Engineer: The site on RfaB, from Enterobacteriaceae, is largely greasy, with histidines and charged groups mixed in. How does a 74-residue minibinder cover that surface while accommodating its polar atoms?

Target: MRILMIIDGLPGGGAEKTVLTLSRGLIEMGHQVSLFSLRKVCDYAIPEGIDYQVVQDTCKKPWRKLTEIPRRAQLLDQAIERAERSGKFDVVFSHLHKTDRIVAHCRALERDKVWFCVHGMFLVFLSSPSQRTFALV

Starting binder: SEEIRAARAFYDNFERALDSGDPSAFGDEDSIRPLAVVFAAIMYAELNGLDVSEDEAINILRRADRVVERRRAQ

Predicted complex (target, then binder):
């Protein structure tokens, strides 16, 4: 499969390390893994074979925080469209709360291919309400 | 420590679901759901302080991937 991982950044946190470990595992299984980080911060060595890129916000205006979510979603949409010229992603994993907020505003992604990996809350956003058993997790 | 115990129980439940070999253990869903659920389980365990080794994480991920590949081959 062609798999997209999206995360806000890669500071030296446990969740960020877990995403990298799982991405490495998927590559070893024969999948193609792209990793889009929304910030330049990276305290880890990126495993070999990951298609790593940074989709950085360059807005310097005083009101940048007021429009951050839709602006970052638009930048992410452009990066996804460019990457999908060579083939569609089969599945997209969004990691951590801020990433999830940004990805929820994306228009380049089919909703049923996106999985939100929620934090502190026992919920996985699923494409079907009949899967509430996993949503309580 | 209640959070750690709950996280271990949650993680162990997904491991048992994978061991059953029953695809319906993850519901009537698209082919990628077992992979998404295992990602959520590992992330939930990590955020609640359960120390999951890299080998454990990759092993359960590999088992979920086999379920996904069987569903896609249908």

Analyst: Mainly with its second and third helices. Every structure and binding effect here is computed, not measured.

Engineer: Binder Glu54 hydrogen-bonds to target Thr21 and pairs with Arg24, while Glu69 grazes target His31. What follows from serine in place of Glu54 and aspartate in place of Glu69?

Analyst: Probably much weaker engagement, with no dependable binding arrangement. Serine cannot form the salt bridge, but either mutation could be responsible.

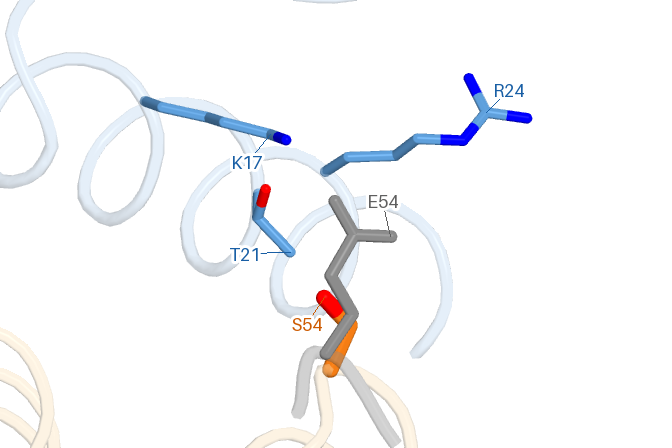
Serine in place of Glu54 near target Lys17, Thr21 and Arg24, with the old side chain gray, the new orange and target residues blue. The close-ups each come from a single predicted structure, whose polar contacts are dashed; the text follows the consensus of the predictions, so the two can differ.

Engineer: Asp65 touches target Met29 and hydrogen-bonds to His31. With threonine in its place, do we lose affinity?

Analyst: Yes, predicted affinity falls sharply, and the binder's placement becomes uncertain. Perhaps His31 needs the carboxylate as a partner.

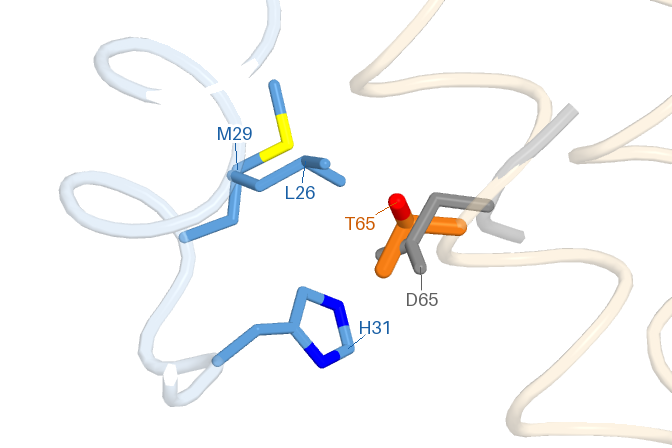
Threonine in place of Asp65, with target Leu26, Met29 and His31.

Engineer: Asn48 has no lasting target contact. Is phenylalanine in its place likely to strengthen binding?

Analyst: No, it probably weakens it. The ring reaches target Gly120, but the binder shifts, losing contacts with target Gly14, His31 and Met1. The bulk seemingly disturbs the fit.

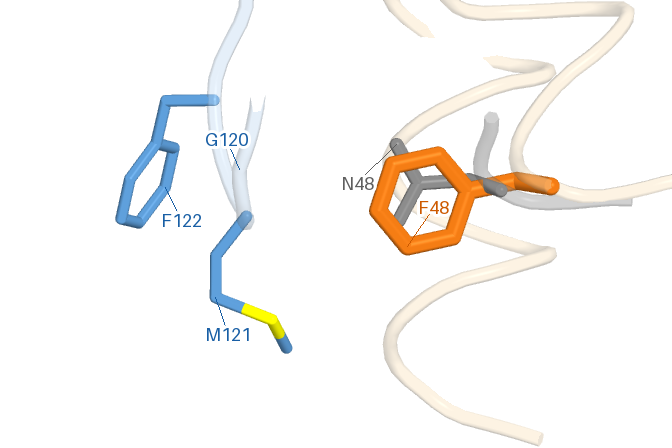
Phenylalanine in place of Asn48, with target Gly120, Met121 and Phe122.

Engineer: Arg33 lies against target Trp115 and Gln131. Does glutamate in its place enhance binding?

Analyst: No, it greatly reduces predicted binding, leaving no reliable complex. Arginine's long, cationic side chain may suit the tryptophan ring better than an acid does.

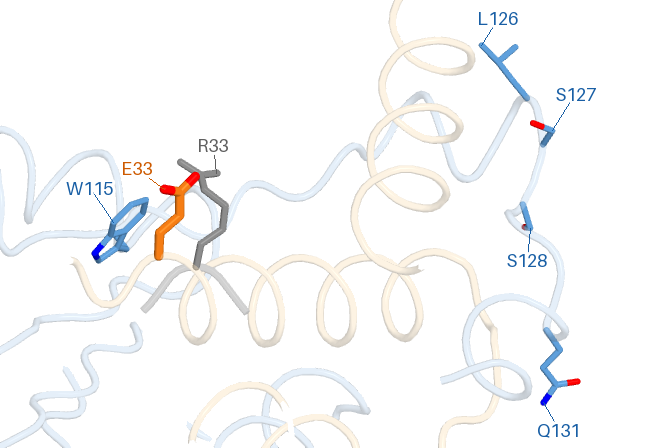
Glutamate in place of Arg33, with target residues including Trp115 and Gln131.

Engineer: What would you expect from tryptophan in place of Glu69, which only brushes target His31?

Analyst: Expect much weaker binding, with no settled orientation. So faint an original contact does not explain the loss.

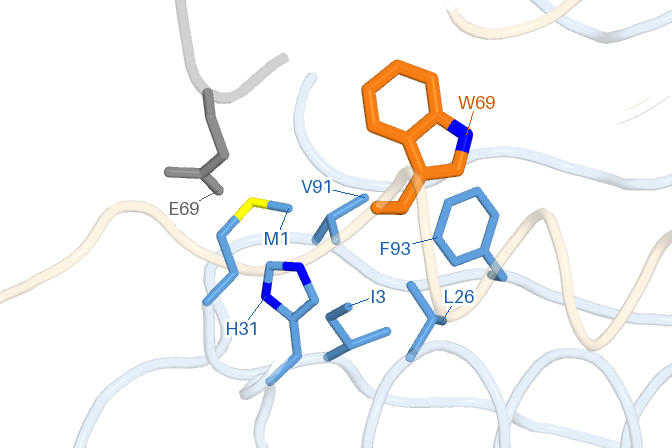
Tryptophan in place of Glu69, overlaid on the earlier design's pose, with target residues including Met1 and His31.

Engineer: And asparagine in place of that same Glu69?

Analyst: Probably weaker engagement, again without a trustworthy placement. Small and large replacements both suffer, so bulk alone is an unlikely cause.

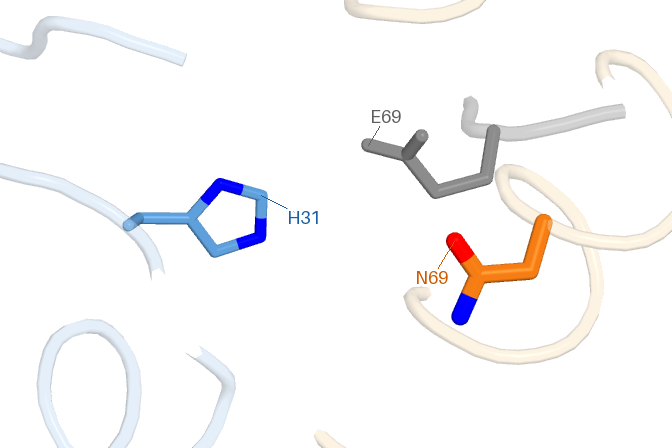
Asparagine in place of Glu69, with target His31.

Engineer: Asp30, in a binder loop, skims target Asp112 and Trp115. With tyrosine in its place, do we lose affinity?

Analyst: Yes, modelled affinity drops steeply, and the docking is unreliable. The contacts say little, though aspartate might help shape the loop.

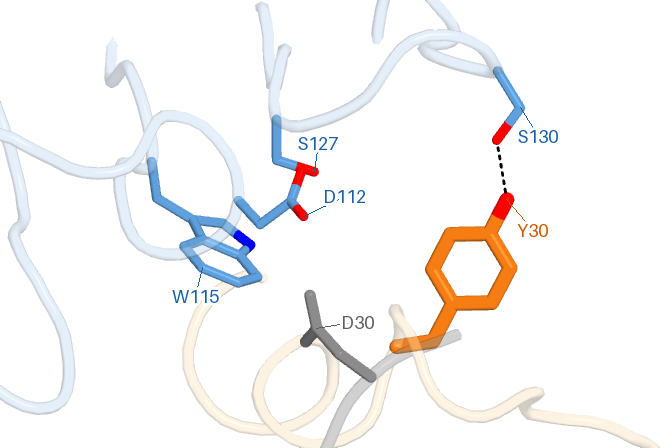
Tyrosine in place of Asp30, with target Asp112, Trp115, Ser127 and Ser130.

Engineer: Phe39, on the second helix, nestles among target Met5, Leu22, Leu26, Phe93 and His95. Is tyrosine in its place likely to strengthen binding?

Analyst: Yes, likely by a lot, and this becomes the working design. Tyr39 keeps those neighbours except Leu26, adds Cys117 and hydrogen-bonds to His95. Its hydroxyl plausibly satisfies a polar group within a greasy pocket. Meanwhile, binder Glu54 switches its salt bridge from target Arg24 to Lys17.

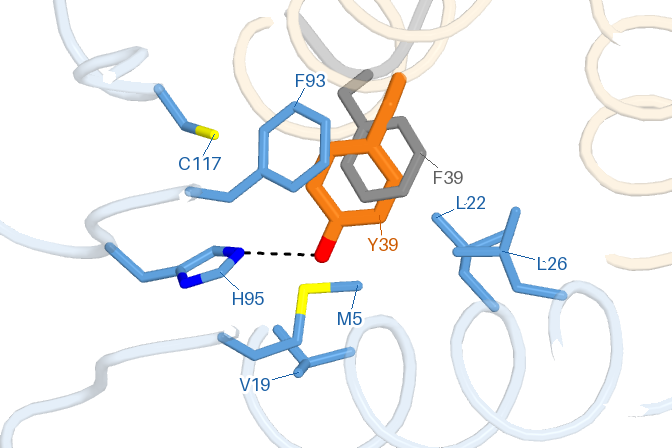
Tyrosine in place of Phe39, with target residues including Leu22, Phe93, His95 and Cys117.

Engineer: Ile58 contacts target Thr21 and Leu22, and Asp65 still bonds to His31. Does valine in place of Ile58, with leucine in place of Asp65, enhance binding?

Analyst: No, predicted binding falls greatly, and no convincing complex emerges. Losing the aspartate again fits the threonine result, although the shorter valine may contribute.

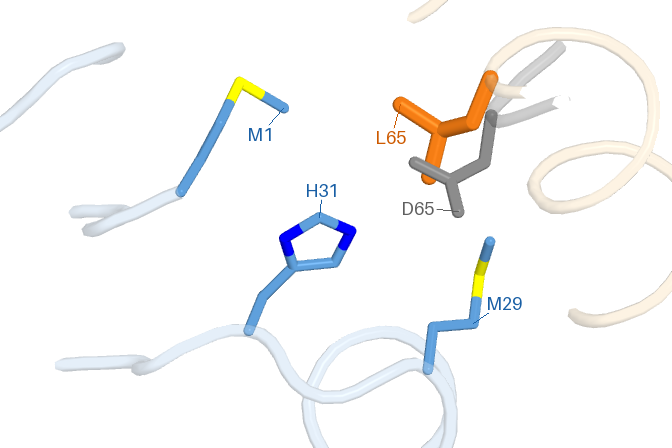
Leucine in place of Asp65, with target Met1, Met29 and His31.

Engineer: Val37 now rests against target Trp115. What would you expect from arginine in its place?

Analyst: Expect far weaker binding, with the binder's position unresolved. A long, charged side chain may fit poorly in this hydrophobic spot.

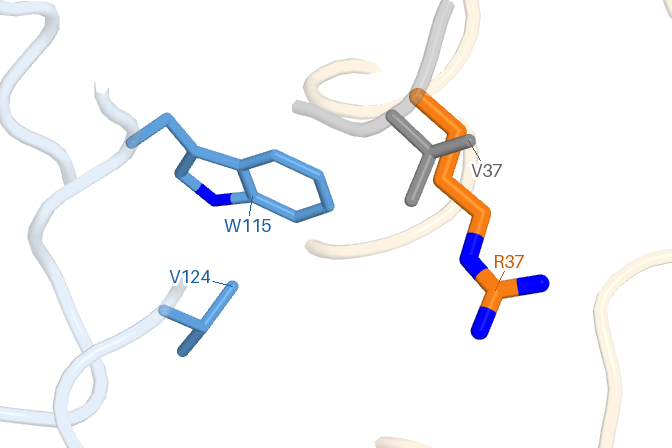
Arginine in place of Val37, with target Trp115 and Val124.

Engineer: Phe10, on the first helix, touches target Met121 and Phe125, while Glu54 engages Lys17 and Thr21. Predict the consequence of asparagine in place of Phe10 and aspartate in place of Glu54.

Analyst: Probably stronger engagement, and both mutations join the working design. Asn10 just grazes target Phe122, and Asp54 touches Thr21 without the salt bridge or hydrogen bond. These sparser contacts do not explain the gain, and neither mutation can be credited alone.

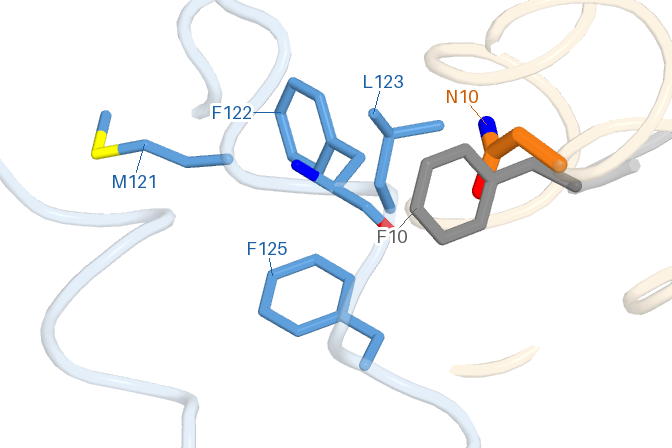
Asparagine in place of Phe10, with target Met121, Phe122, Leu123 and Phe125.

Engineer: Ala40 meets target Phe122. With glycine in its place, do we lose affinity?

Analyst: No, we are predicted to gain it, and the working design keeps the mutation. Gly40 lightly brushes target Phe134 and the binder shifts, bringing its Leu47 to target His119 and its Ile58 to target Gly25 while shedding some other contacts. Removing the methyl may let the helix settle better.

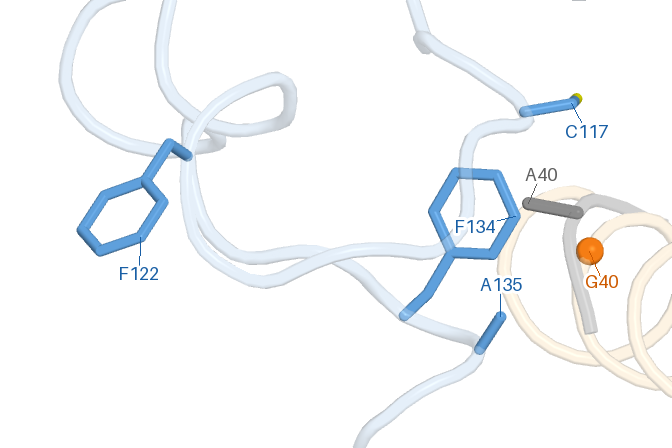
Glycine in place of Ala40, with target Cys117, Phe122, Phe134 and Ala135.

Engineer: Neither Glu3 nor, by now, Glu69 holds a target contact. Are proline in place of Glu3 and glutamine in place of Glu69 likely to strengthen binding?

Analyst: No, probably neutral, so neither is kept. Neither new residue engages the target. In this design, at least, position 69 does not appear to need a charge.

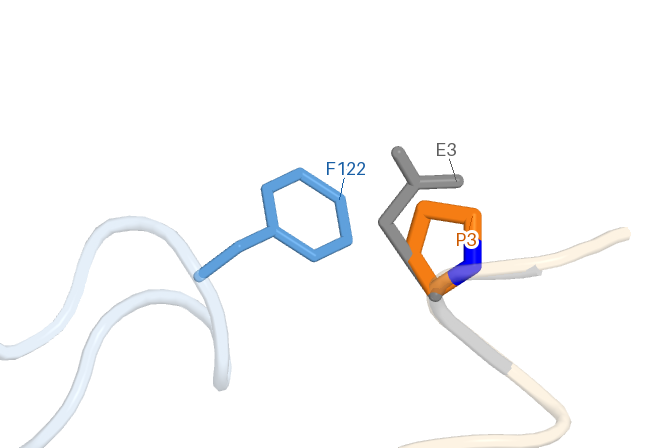
Proline in place of Glu3, with target Phe122.

Engineer: Arg66 also lacks a steady target partner. Does glutamate in its place enhance binding?

Analyst: No, predicted binding is essentially unaltered, and Arg66 stays. The glutamate finds no partner either, which presumably makes the charge reversal tolerable.

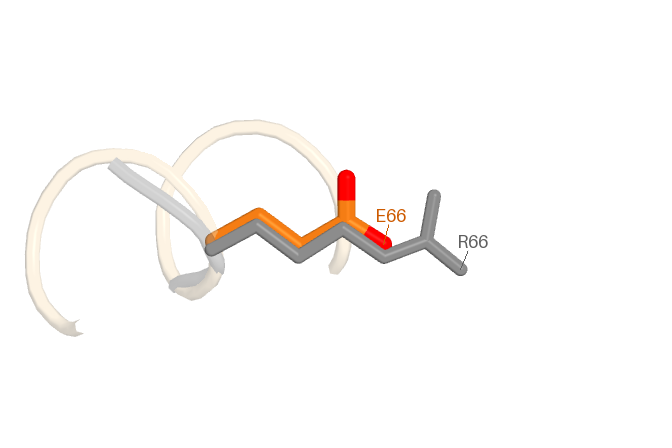
Glutamate in place of Arg66, with no target residue close enough to draw.

Engineer: Ile32 contacts target Met1 and Val91, while Glu46 touches Gly14 and hydrogen-bonds to Thr18. What would you expect from valine in place of both?

Analyst: Expect weaker binding. Val32 keeps both partners, but Val46 retains only nonpolar contact with Thr18. The binder shifts, parting its Arg33 from target Trp115 and its Leu47 from target His119. The lost hydrogen bond is a plausible cause, though the mutations are not separated.

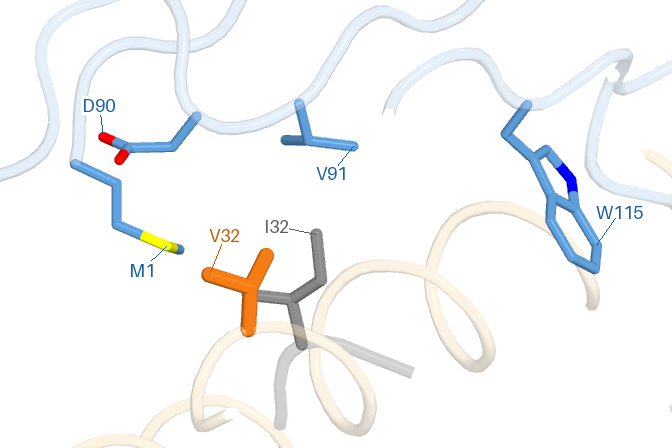
Valine in place of Ile32, with target Met1, Asp90, Val91 and Trp115.

Engineer: Arg72 leans on target Met1. Predict the consequence of lysine in its place.

Analyst: Probably little change in engagement, so Arg72 remains. Lysine makes only glancing contact with Met1, suggesting that close packing here matters little.

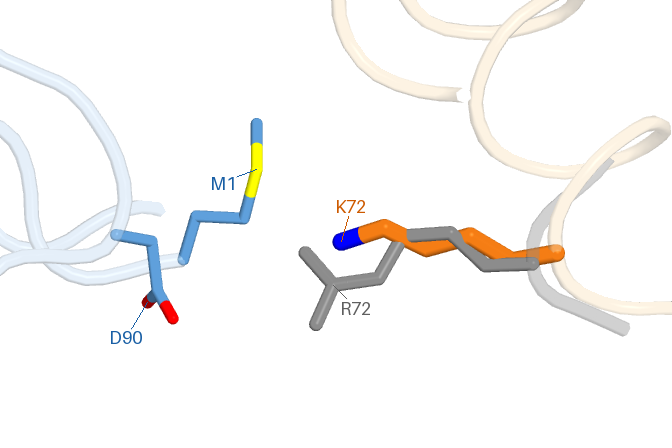
Lysine in place of Arg72, with target Met1 and Asp90.

Engineer: Asp54 sits against target Thr21. With phenylalanine in its place, do we lose affinity?

Analyst: Yes, predicted affinity falls heavily. The ring still touches Thr21, but the binder shifts, separating its Met43 from target Ala15 and its Ile58 from Thr21. An acid may better suit the surroundings of target Lys17 and Arg24, even without a salt bridge.

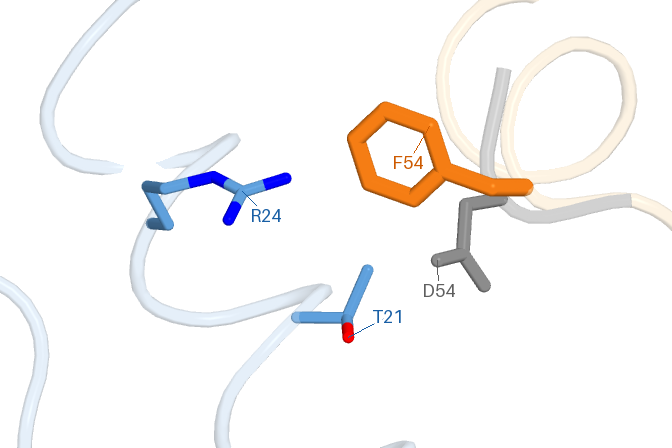
Phenylalanine in place of Asp54, with target Thr21 and Arg24.

Engineer: Which design is best overall?

Analyst: The one carrying Asn10, Tyr39, Gly40 and Asp54. It is predicted to bind far better than the starting design, with a confidently modelled interface.

Final binder: SEEIRAARANYDNFERALDSGDPSAFGDEDSIRPLAVVYGAIMYAELNGLDVSDDEAINILRRADRVVERRRAQ

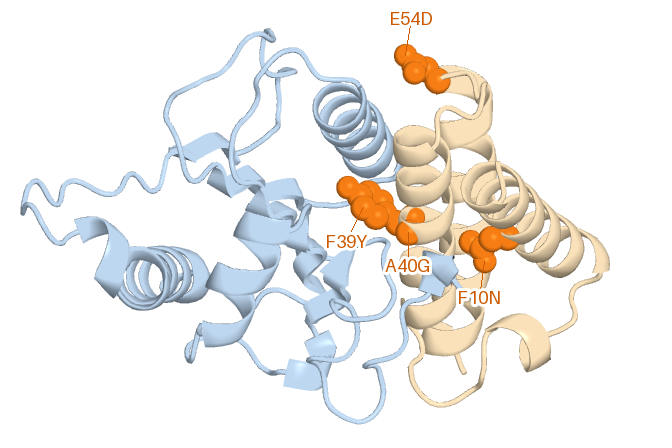
The final complex, with the target pale blue, the binder pale orange and side chains that differ from the start as orange spheres.

Engineer: So what does this target want from a binder?

Analyst: The predictions favor a hydrophobic second helix centred on Tyr39, whose ring fills the pocket and whose hydroxyl meets target His95, with glycine beside it at 40. Binder Ile32, Leu35, Ala36, Val37, Ile42, Met43, Tyr44 and Leu47 extend that surface, joined by Ile58 and Leu61 on the third helix, though most are not varied individually.

Around this core, they favor Arg33 against target Trp115, an acid at 54 near target Thr21, Asp65 bonding to target His31 and, less certainly, Glu46 bonding to target Thr18. Positions 66 and 72 tolerate the changes tried. The predictions argue against aromatic bulk at 30, 48, 54 or 69, asparagine at 69, arginine at 37, an acid at 33, and giving up the aspartate at 65.